Biochemist: Which surface does the binder cover on this target, a bacterial DUF2267 domain-containing protein?

The target sequence is MHELVRRVSENIGISTDTADTALRIVLNFLDRDGPSDKVHELAEKLGLTDFLSAAPSGGGGLFAGLGGLVGGGAMAAFTQLSSAGLDMGEIQGLTREFVDYAREHAGSDLVDDIVGAIPGLEQFV

The starting binder, a 90-residue minibinder, is SPKEDKKVRKAQKKLVKKLIKVLKKFKKKLENKDDGDDEEIKALIKLIKILMRELNKLLKSLKNGGDLDDILNKIVFIIIMAAEIAKAIN

This is the structural model for those sequences.
């Protein structure tokens, strides 16, 4: 079990299975909507490369027909996380834990590059 | 101050109730457009249902003395999501 999965499970108060699923949803959202090369670099530095290769494929096209909407991927990610059993407070806590861990282990510059490359995402972190 | 907290809590309750009504109108508008084949309309309706459930949780939290800063952050997030849904309906 990855350290971040345990950390999220303990700090947010969700099961390790839910935390694992939620982190896979977050990483694949970043890979799909953000700079894939930088997201893969982040995953390598965090030891989470398997989360990208084993991610759920469902929900990724959830608002795809709404082309041109800034935040369409964020709406899809929020819907996927809620469908996986996270409530809004848990999603906010998960996001905070992920960003904190990523900055600690991969550096703030890489994290800022990824967040800055996804239109509108800066408002949610 | 406890007096300011009481005023803020009352304002947040009114805002949450208004958001629920707005989202119900969005949901009805989307349901009238949904002829069963539009997956994006179905996804928007699902998102609205999730947001309305979260708003009902916030209303209970406000009645039970929940933390005002935490509640405000959640309200702001839901407002942003509602604005995106409004753009998608047009």
């Amino acid at each position: 079990m990855h350290e971040l999965v345990r950390r999220v499970s303990e700090n947010i108060g969700i099961s390790t299975d839910t935390a694992d699923t939620a982190l896979r949803i977050v990483l694949n959202f970043l890979d799909r909507d953000g700079p894939s090369d930088k997201v893969h670099e982040l995953a390598e530095k965090l030891g989470l490369t398997d989360f990208l290769s084993a991610a759920p494929s469902g929900g990724g096209g959830l608002f795809a027909g709404l082309g041109g909407l800034v935040g369409g991927g964020a709406m899809a990610a929020f819907t996927q996380l809620s469908s996986a059993g996270l409530d809004m407070g848990e999603i906010q806590g998960l996001t905070r834990e992920f960003v904190d861990y990523a900055r600690e282990h991969a550096g703030s510059d890489l994290v800022d590059d990824i967040v800055g490359a996804i239109p509108g995402l800066e408002q949610f972190v | 101050s406890p007096k300011e907290d009481k005023k803020v809590r009352k304002a947040q309750k009114k805002l949450v109730k208004k958001l629920i009504k707005v989202l119900k109108k969005f949901k009805k508008k989307l349901e009238n457009k949904d002829d069963g084949d539009d997956e994006e309309i179905k996804a928007l309706i699902k998102l609205i249902k999730i947001l309305m459930r979260e708003l009902n949780k916030l209303l209970k939290s406000l009645k039970n003395g929940g933390d005002l800063d935490d509640i405000l952050n959640k309200i702001v997030f839901i407002i942003i999501m509602a604005a995106e849904i409004a753009k998608a309906i047009n």

Structural biologist: Its second and third helices lie across a largely helical, hydrophobic patch that includes the target's L62, F63, L66, M75, F78, M88 and F124, alongside the polar T79, S82 and S83. Every structure and binding outcome we discuss is computed, not measured.

Biochemist: Each step alters the template, the best binder so far. What happens with R53->S, F77->V and M81->H?

Structural biologist: Predicted affinity decreases sharply. In the template, R53 hydrogen-bonds to the target's S82, while F77 and M81, on helix 3, both meet its F78. The variant cannot be placed reliably. Reduced hydrophobic cover is a plausible cause, but the replacements can't be separated.

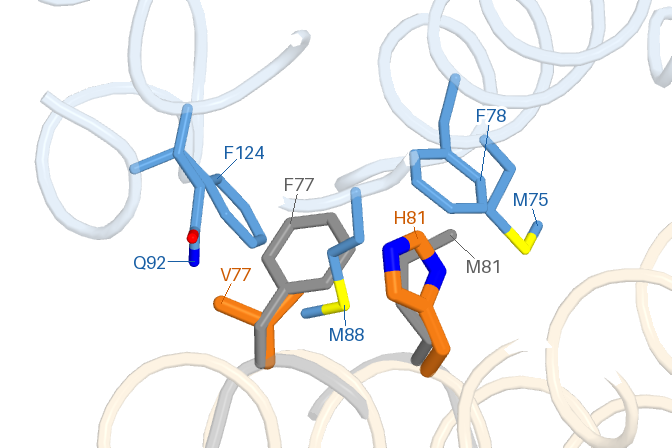
F77->V and M81->H, laid onto the template's pose near M75, F78 and M88, with old side chains gray, new ones orange and target residues blue. These views use one predicted model apiece and draw its polar contacts as dashes; the text follows the consensus of the predictions, so the two can differ.

Biochemist: And L47->F, K74->L and I78->Y?

Structural biologist: That binder is far less likely to bind, by the model, and its pose is uncertain. L47, on helix 2, fits against the target's F63, M75 and F78, and both K74 and I78 touch its M88. The added rings may be too bulky for these spaces.

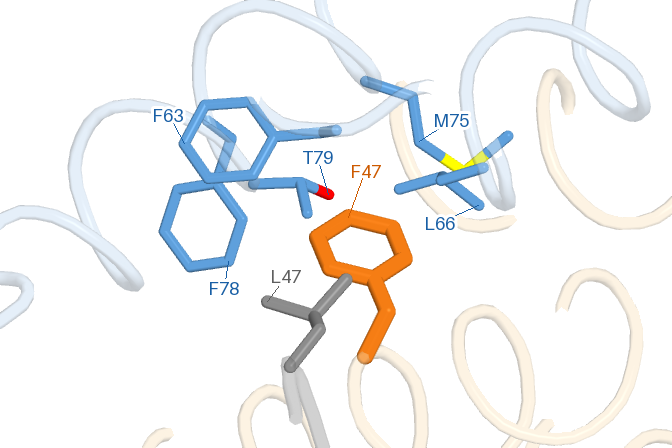
L47->F beside the target's F63, M75 and F78.

Biochemist: What about K46->N, L51->M and E54->M?

Structural biologist: The predicted effect is strongly negative, with no dependable pose. In the template, K46 hydrogen-bonds to the target's S83, L51 touches its F78, and E54 bonds to the backbone of its M88. Asparagine is shorter than lysine and methionine is a poor hydrogen-bond partner, so both bonds may be lost.

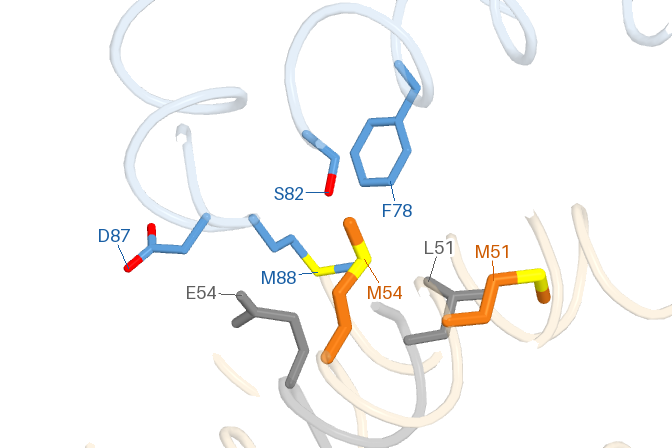
E54->M and L51->M near the target's F78, D87 and M88.

Biochemist: Suppose we take E40->Q, K46->W and L47->Y.

Structural biologist: The modelled interface deteriorates badly. E40 originally lies against the target's F63 and bonds to its G65 backbone, while K46 and L47 face the helix carrying its F78 and T79. Neighboring aromatics could crowd that helix, though no trustworthy pose emerges to show it.

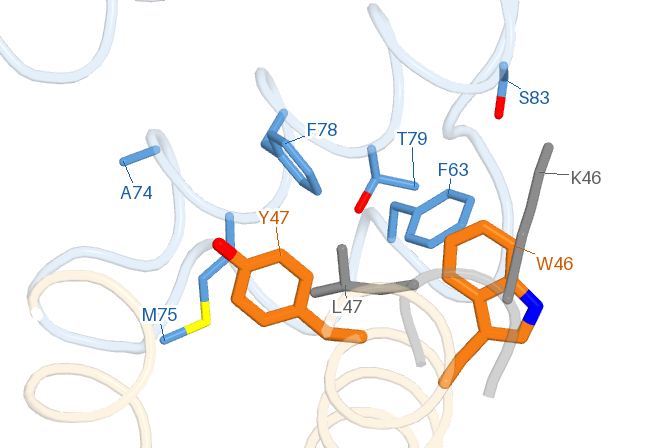
L47->Y and K46->W near the target's M75, F78, T79 and S83.

Biochemist: What does E54->V do alone?

Structural biologist: It is expected to reduce affinity greatly, and the placement becomes uncertain. Glutamate both rests against the target's M88 and bonds to its backbone. Short, branched valine has neither the reach nor the polar tip, and it suits a helix less well.

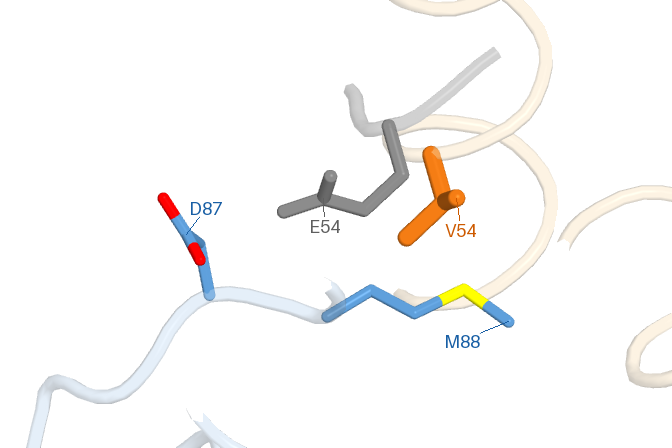
E54->V beside the target's D87 and M88.

Biochemist: And L51->V?

Structural biologist: Predicted affinity decreases, again without a reliable pose. Leucine reaches from helix 2 to the target's F78. Valine is also hydrophobic but one carbon smaller, so I infer that it falls short of the ring.

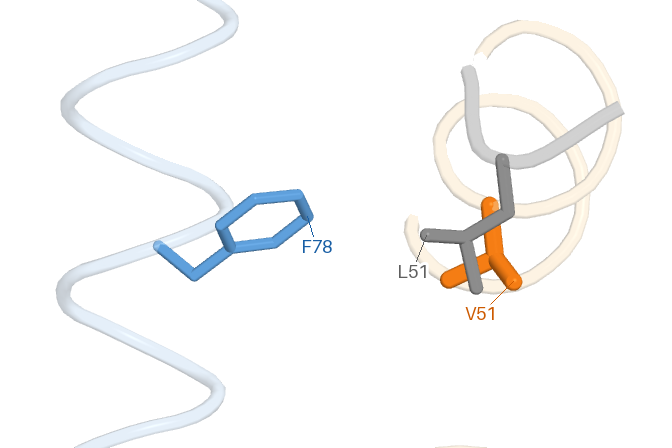
L51->V beside the target's F78.

Biochemist: How do K46->R, E54->Q and M81->E fare?

Structural biologist: The predicted effect is heavily negative, and the model finds no convincing arrangement. Arginine and glutamine resemble what they replace, whereas glutamate brings a charge to where M81 meets the target's M75 and F78. Burying that charge would be costly, but this step doesn't isolate it.

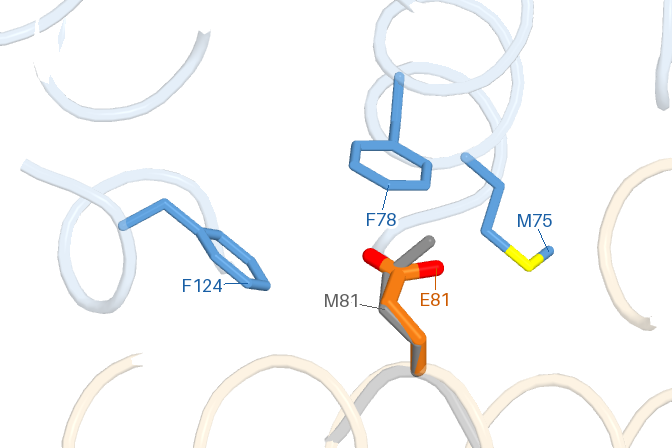
M81->E, laid onto the template's pose near the target's M75, F78 and F124.

Biochemist: What about E84->D?

Structural biologist: Predicted affinity is essentially unchanged, so the template stays. The shorter acid still touches the target's M75. Elsewhere, the binder's E40 and A43 gain contacts with the target's L69 and L66, while E40 and E54 lose their bonds to its backbone and L44 leaves its F63. These changes may offset each other.

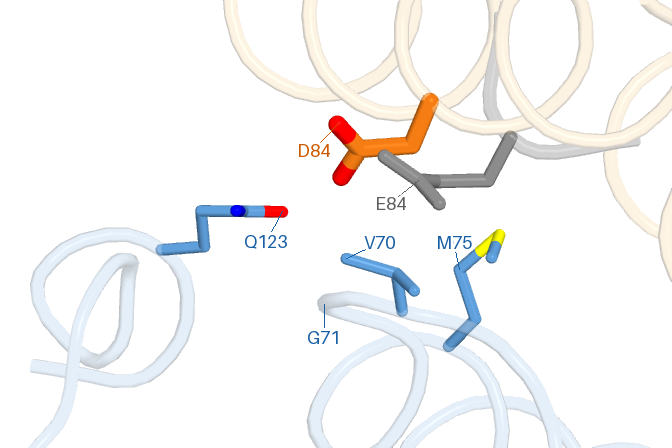
E84->D near the target's V70, M75 and Q123.

Biochemist: And the same shortening at another position, E54->D?

Structural biologist: This binder is less likely to bind, by the model. Aspartate still touches the target's M88 but misses its backbone hydrogen bond, and L44 loses the target's F63. Glutamate's length seems useful, although both losses also occur with E84->D, so they are not a full explanation.

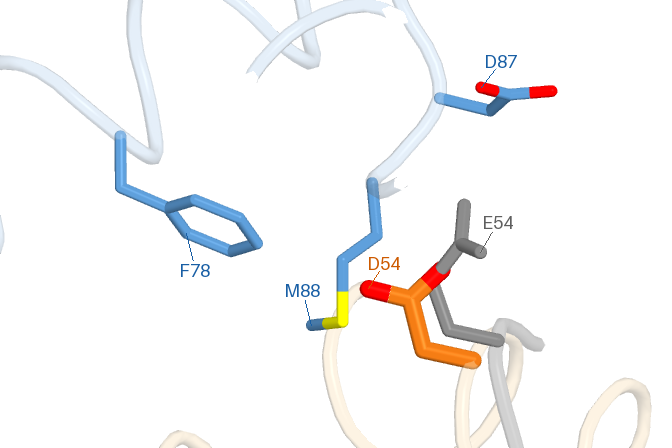
E54->D near the target's F78, D87 and M88.

Biochemist: Take E40->S, A43->Y and I50->Q.

Structural biologist: Predicted affinity decreases steeply, leaving no credible pose. A43 sits against the target's L62 and F63, where tyrosine may not fit. Glutamine makes I50's contact with the target's F78 more polar, and serine shortens E40's reach toward its G65. Any of these could contribute.

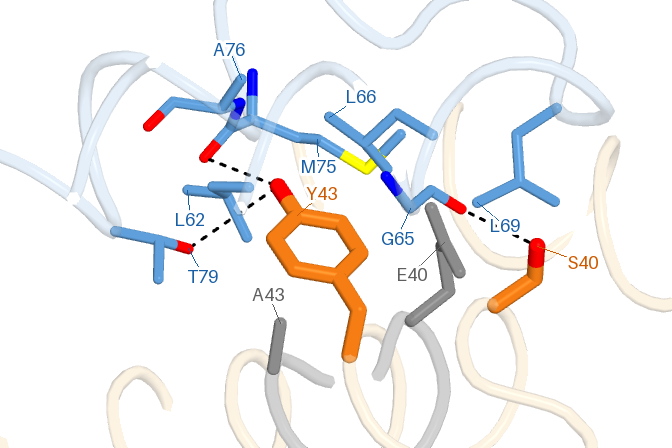
A43->Y and E40->S near the target's L62, G65, L66 and L69.

Biochemist: What does L47->Y do by itself?

Structural biologist: The modelled interface deteriorates severely, and the binder has no reliable placement. Leucine's neighbors on the target, F63, M75 and F78, are all nonpolar. Tyrosine's rigid ring and hydroxyl probably suit that space poorly, which also fits the earlier combinations with an aromatic here.

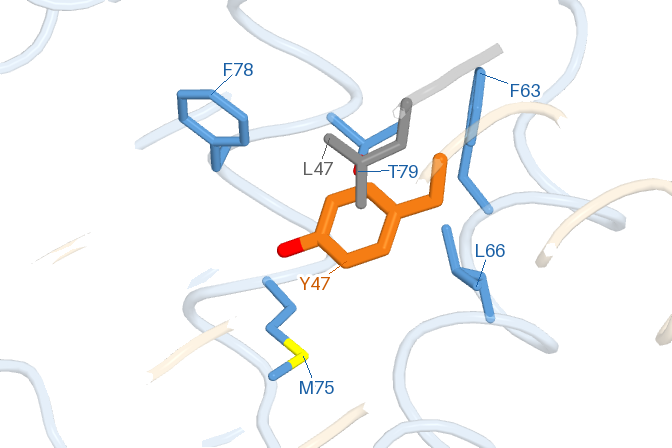
L47->Y among the target's F63, L66, M75 and F78.

Biochemist: And A43->G?

Structural biologist: Predicted affinity increases greatly, and this becomes the template. Glycine only grazes the target's L62 and F63, which alanine rested against. The binder's I80 gains the target's L69 and V70, while E40 lets go of its G65. Glycine usually destabilizes a helix, but removing the methyl group may let the surfaces settle together better.

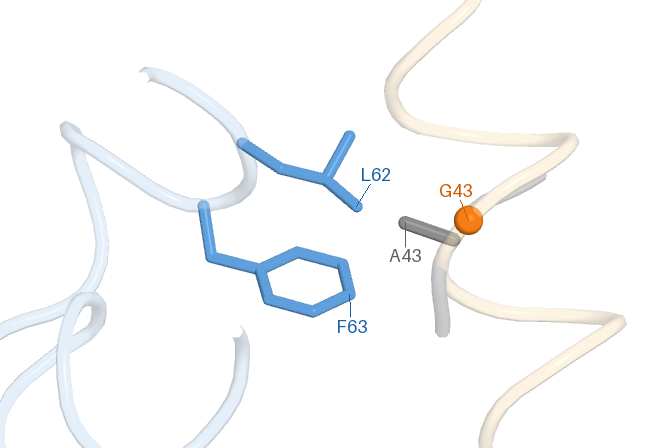
A43->G beside the target's L62 and F63.

Biochemist: On that template, what about K87->A?

Structural biologist: It is expected to reduce affinity substantially. Lysine here merely brushes the target's G68, and alanine makes no lasting contact, so local contacts don't explain the result. Farther away, the binder's M81 gains the target's A74, but L47 loses F63, I80 loses L69, and K57 loses a salt bridge to the target's D87. The effect may be indirect.

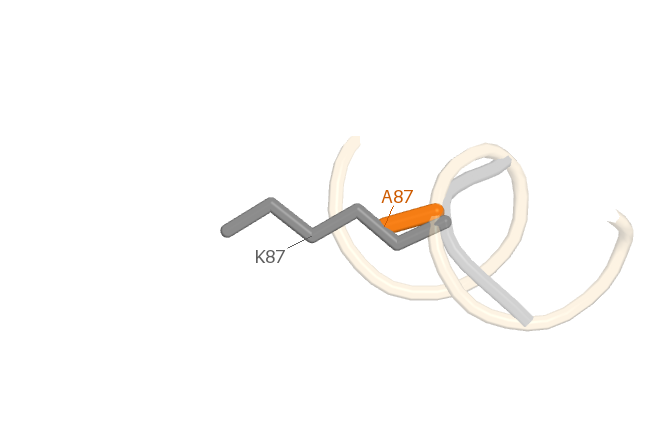
K87->A, with the old binder laid onto the new pose and no target residue close enough to draw.

Biochemist: What happens with M81->F?

Structural biologist: The predicted effect is neutral, and the replacement is not kept. The ring retains methionine's contacts with the target's M75 and F78 and adds V70 and F124. The binder's I80 trades the target's L69 for Q123, and L47 loses the target's F63, perhaps canceling the benefit.

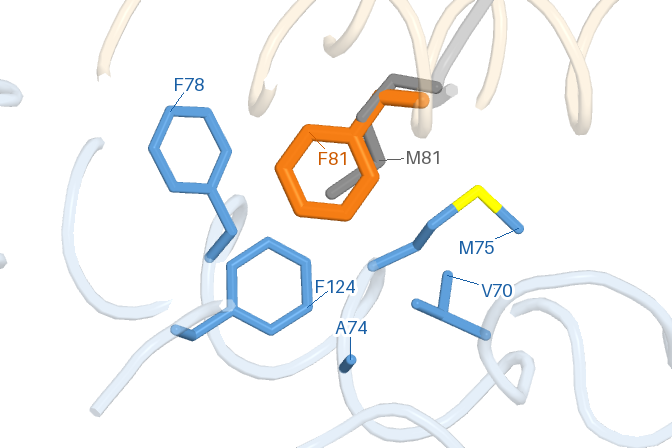
M81->F among the target's V70, M75, F78 and F124.

Biochemist: And E40->L, K46->L and M81->F together?

Structural biologist: The modelled interface improves, and all three enter the template. L40 gives up glutamate's bond to the target's F63 backbone and lies against its G65, L66 and L69, a fitting nonpolar setting. L46 keeps the target's T79 without the bond to S83, and F81 meets the target's M75, F78 and F124.

The pose also shifts: the binder's E39 reaches the target's G61, L44 moves from F63 to L66, and N73 forms a backbone hydrogen bond with the target's Q92, while the K57 salt bridge and L47's contact with F63 disappear. Since M81->F alone is neutral, the gain probably needs at least one of the leucines, but neither is isolated.

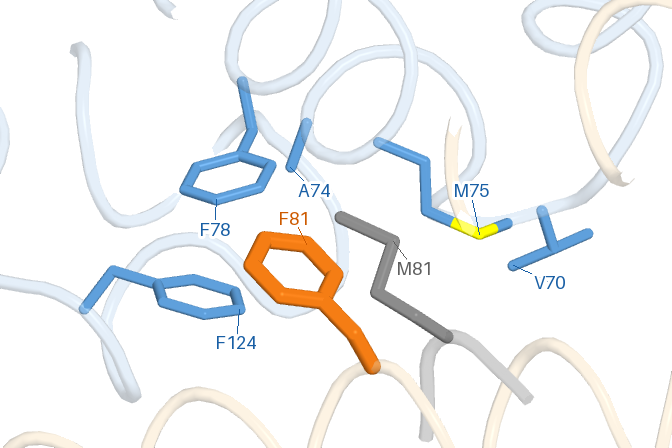
M81->F near the target's A74, M75, F78 and F124.

Biochemist: What does I80->S do?

Structural biologist: Predicted affinity decreases. Isoleucine now rests against the target's Q123 and F124; serine still touches both and even hydrogen-bonds to Q123. The binder's F77 gains the target's F78, but N73 loses its bond with Q92. The new bond apparently fails to repay that loss and the smaller hydrophobic surface.

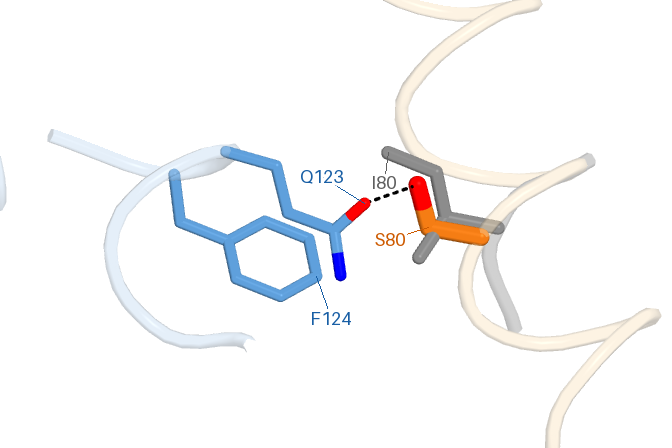
I80->S beside the target's Q123 and F124.

Biochemist: How about E39->D, I41->A and N73->S?

Structural biologist: By the model, this binder is about as likely to bind, and the template stands. D39 still touches the target's G61, and position 41 has no persistent target contact either way. S73 keeps the bond with the target's Q92, which makes sense for an interaction through the backbone.

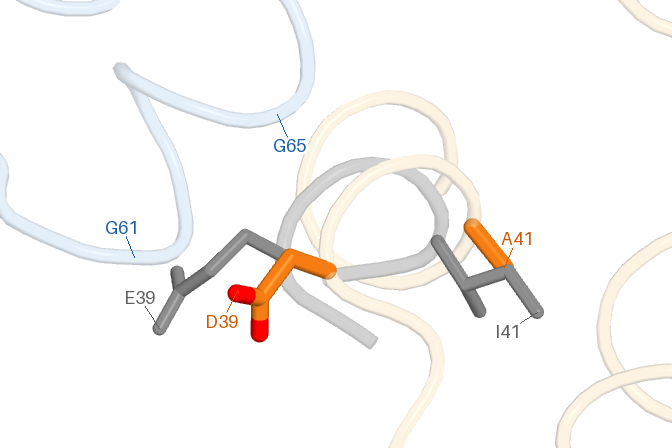
E39->D and I41->A near the target's G61 and G65.

Biochemist: And E39->D, F77->I and I80->S?

Structural biologist: Predicted affinity holds about level, so none is carried forward. D39 retains the target's G61, I77 keeps its M88 and F124 while exchanging Q92 for Q123, and S80 only skims Q123. The binder's N73 and K74 form new hydrogen bonds to the target's Q92, replacing N73's backbone bond. These may compensate for the serine, whose cost evidently depends on its neighbors.

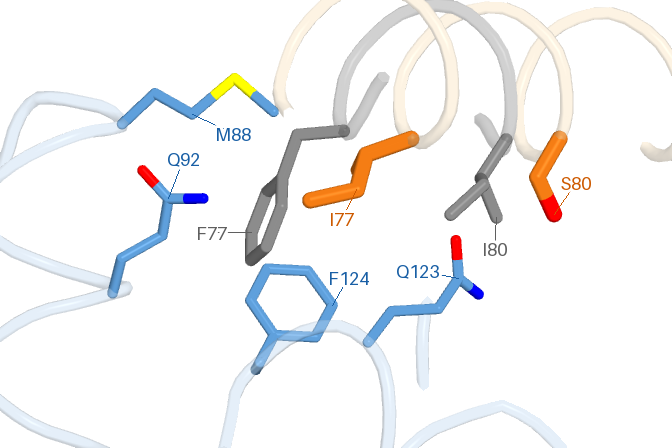
F77->I and I80->S near the target's M88, Q92, Q123 and F124.

Biochemist: What about L47->R, L51->M and N73->Y?

Structural biologist: The predicted effect is strongly negative, with no reliable pose. Arginine puts a charge where L47 meets the target's M75 and F78, making it my main suspect. However, L51 also touches that F78, and N73 bonds with the target's Q92, so the cause remains unresolved.

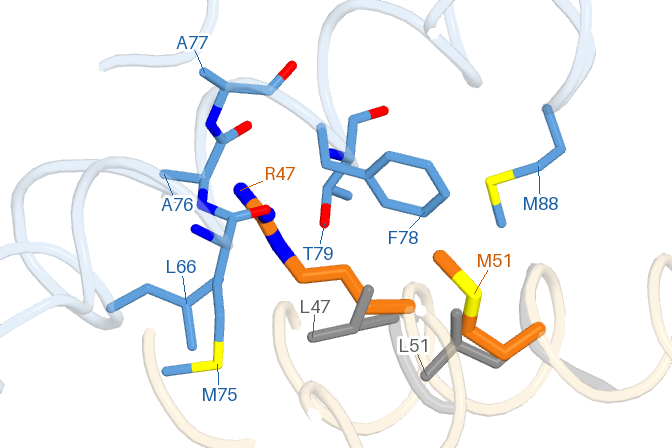
L47->R and L51->M, laid onto the template's pose near the target's M75, F78, T79 and M88.

Biochemist: Which design comes out best overall?

Structural biologist: The template carrying E40->L, A43->G, K46->L and M81->F. By the model, it is far more likely to bind than the starting design, and its interface is predicted with confidence.

Its sequence is SPKEDKKVRKAQKKLVKKLIKVLKKFKKKLENKDDGDDELIKGLILLIKILMRELNKLLKSLKNGGDLDDILNKIVFIIIFAAEIAKAIN

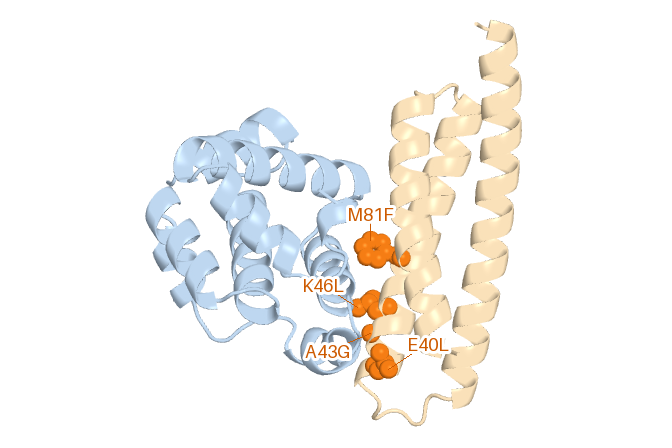
The whole final complex, with the target pale blue, the binder pale orange and side chains that differ from the start as orange spheres.

Biochemist: So what does this target want from a binder?

Structural biologist: The predictions favor well-fitted hydrophobic side chains around the target's M75 and F78: the binder's L47, I50 and L51, with methionine or phenylalanine at 81. Binder positions 77 and 80 extend that cover toward the target's F124, and K74 and I78 lie against its M88. Glycine is favored at binder position 43, and glutamate at 54, where it reaches the target's M88 backbone. Leucines at 40 and 46 are favored as a set with F81, while 39, 41, 73 and 84 appear more tolerant.

The predictions argue against tyrosine at 47, valine at 51, valine or aspartate at 54, and serine alone at 80. They also favor keeping the binder's K87 despite its scant contact. Charges in the hydrophobic center and bulk at 43 look risky too, though that evidence comes only from combined replacements.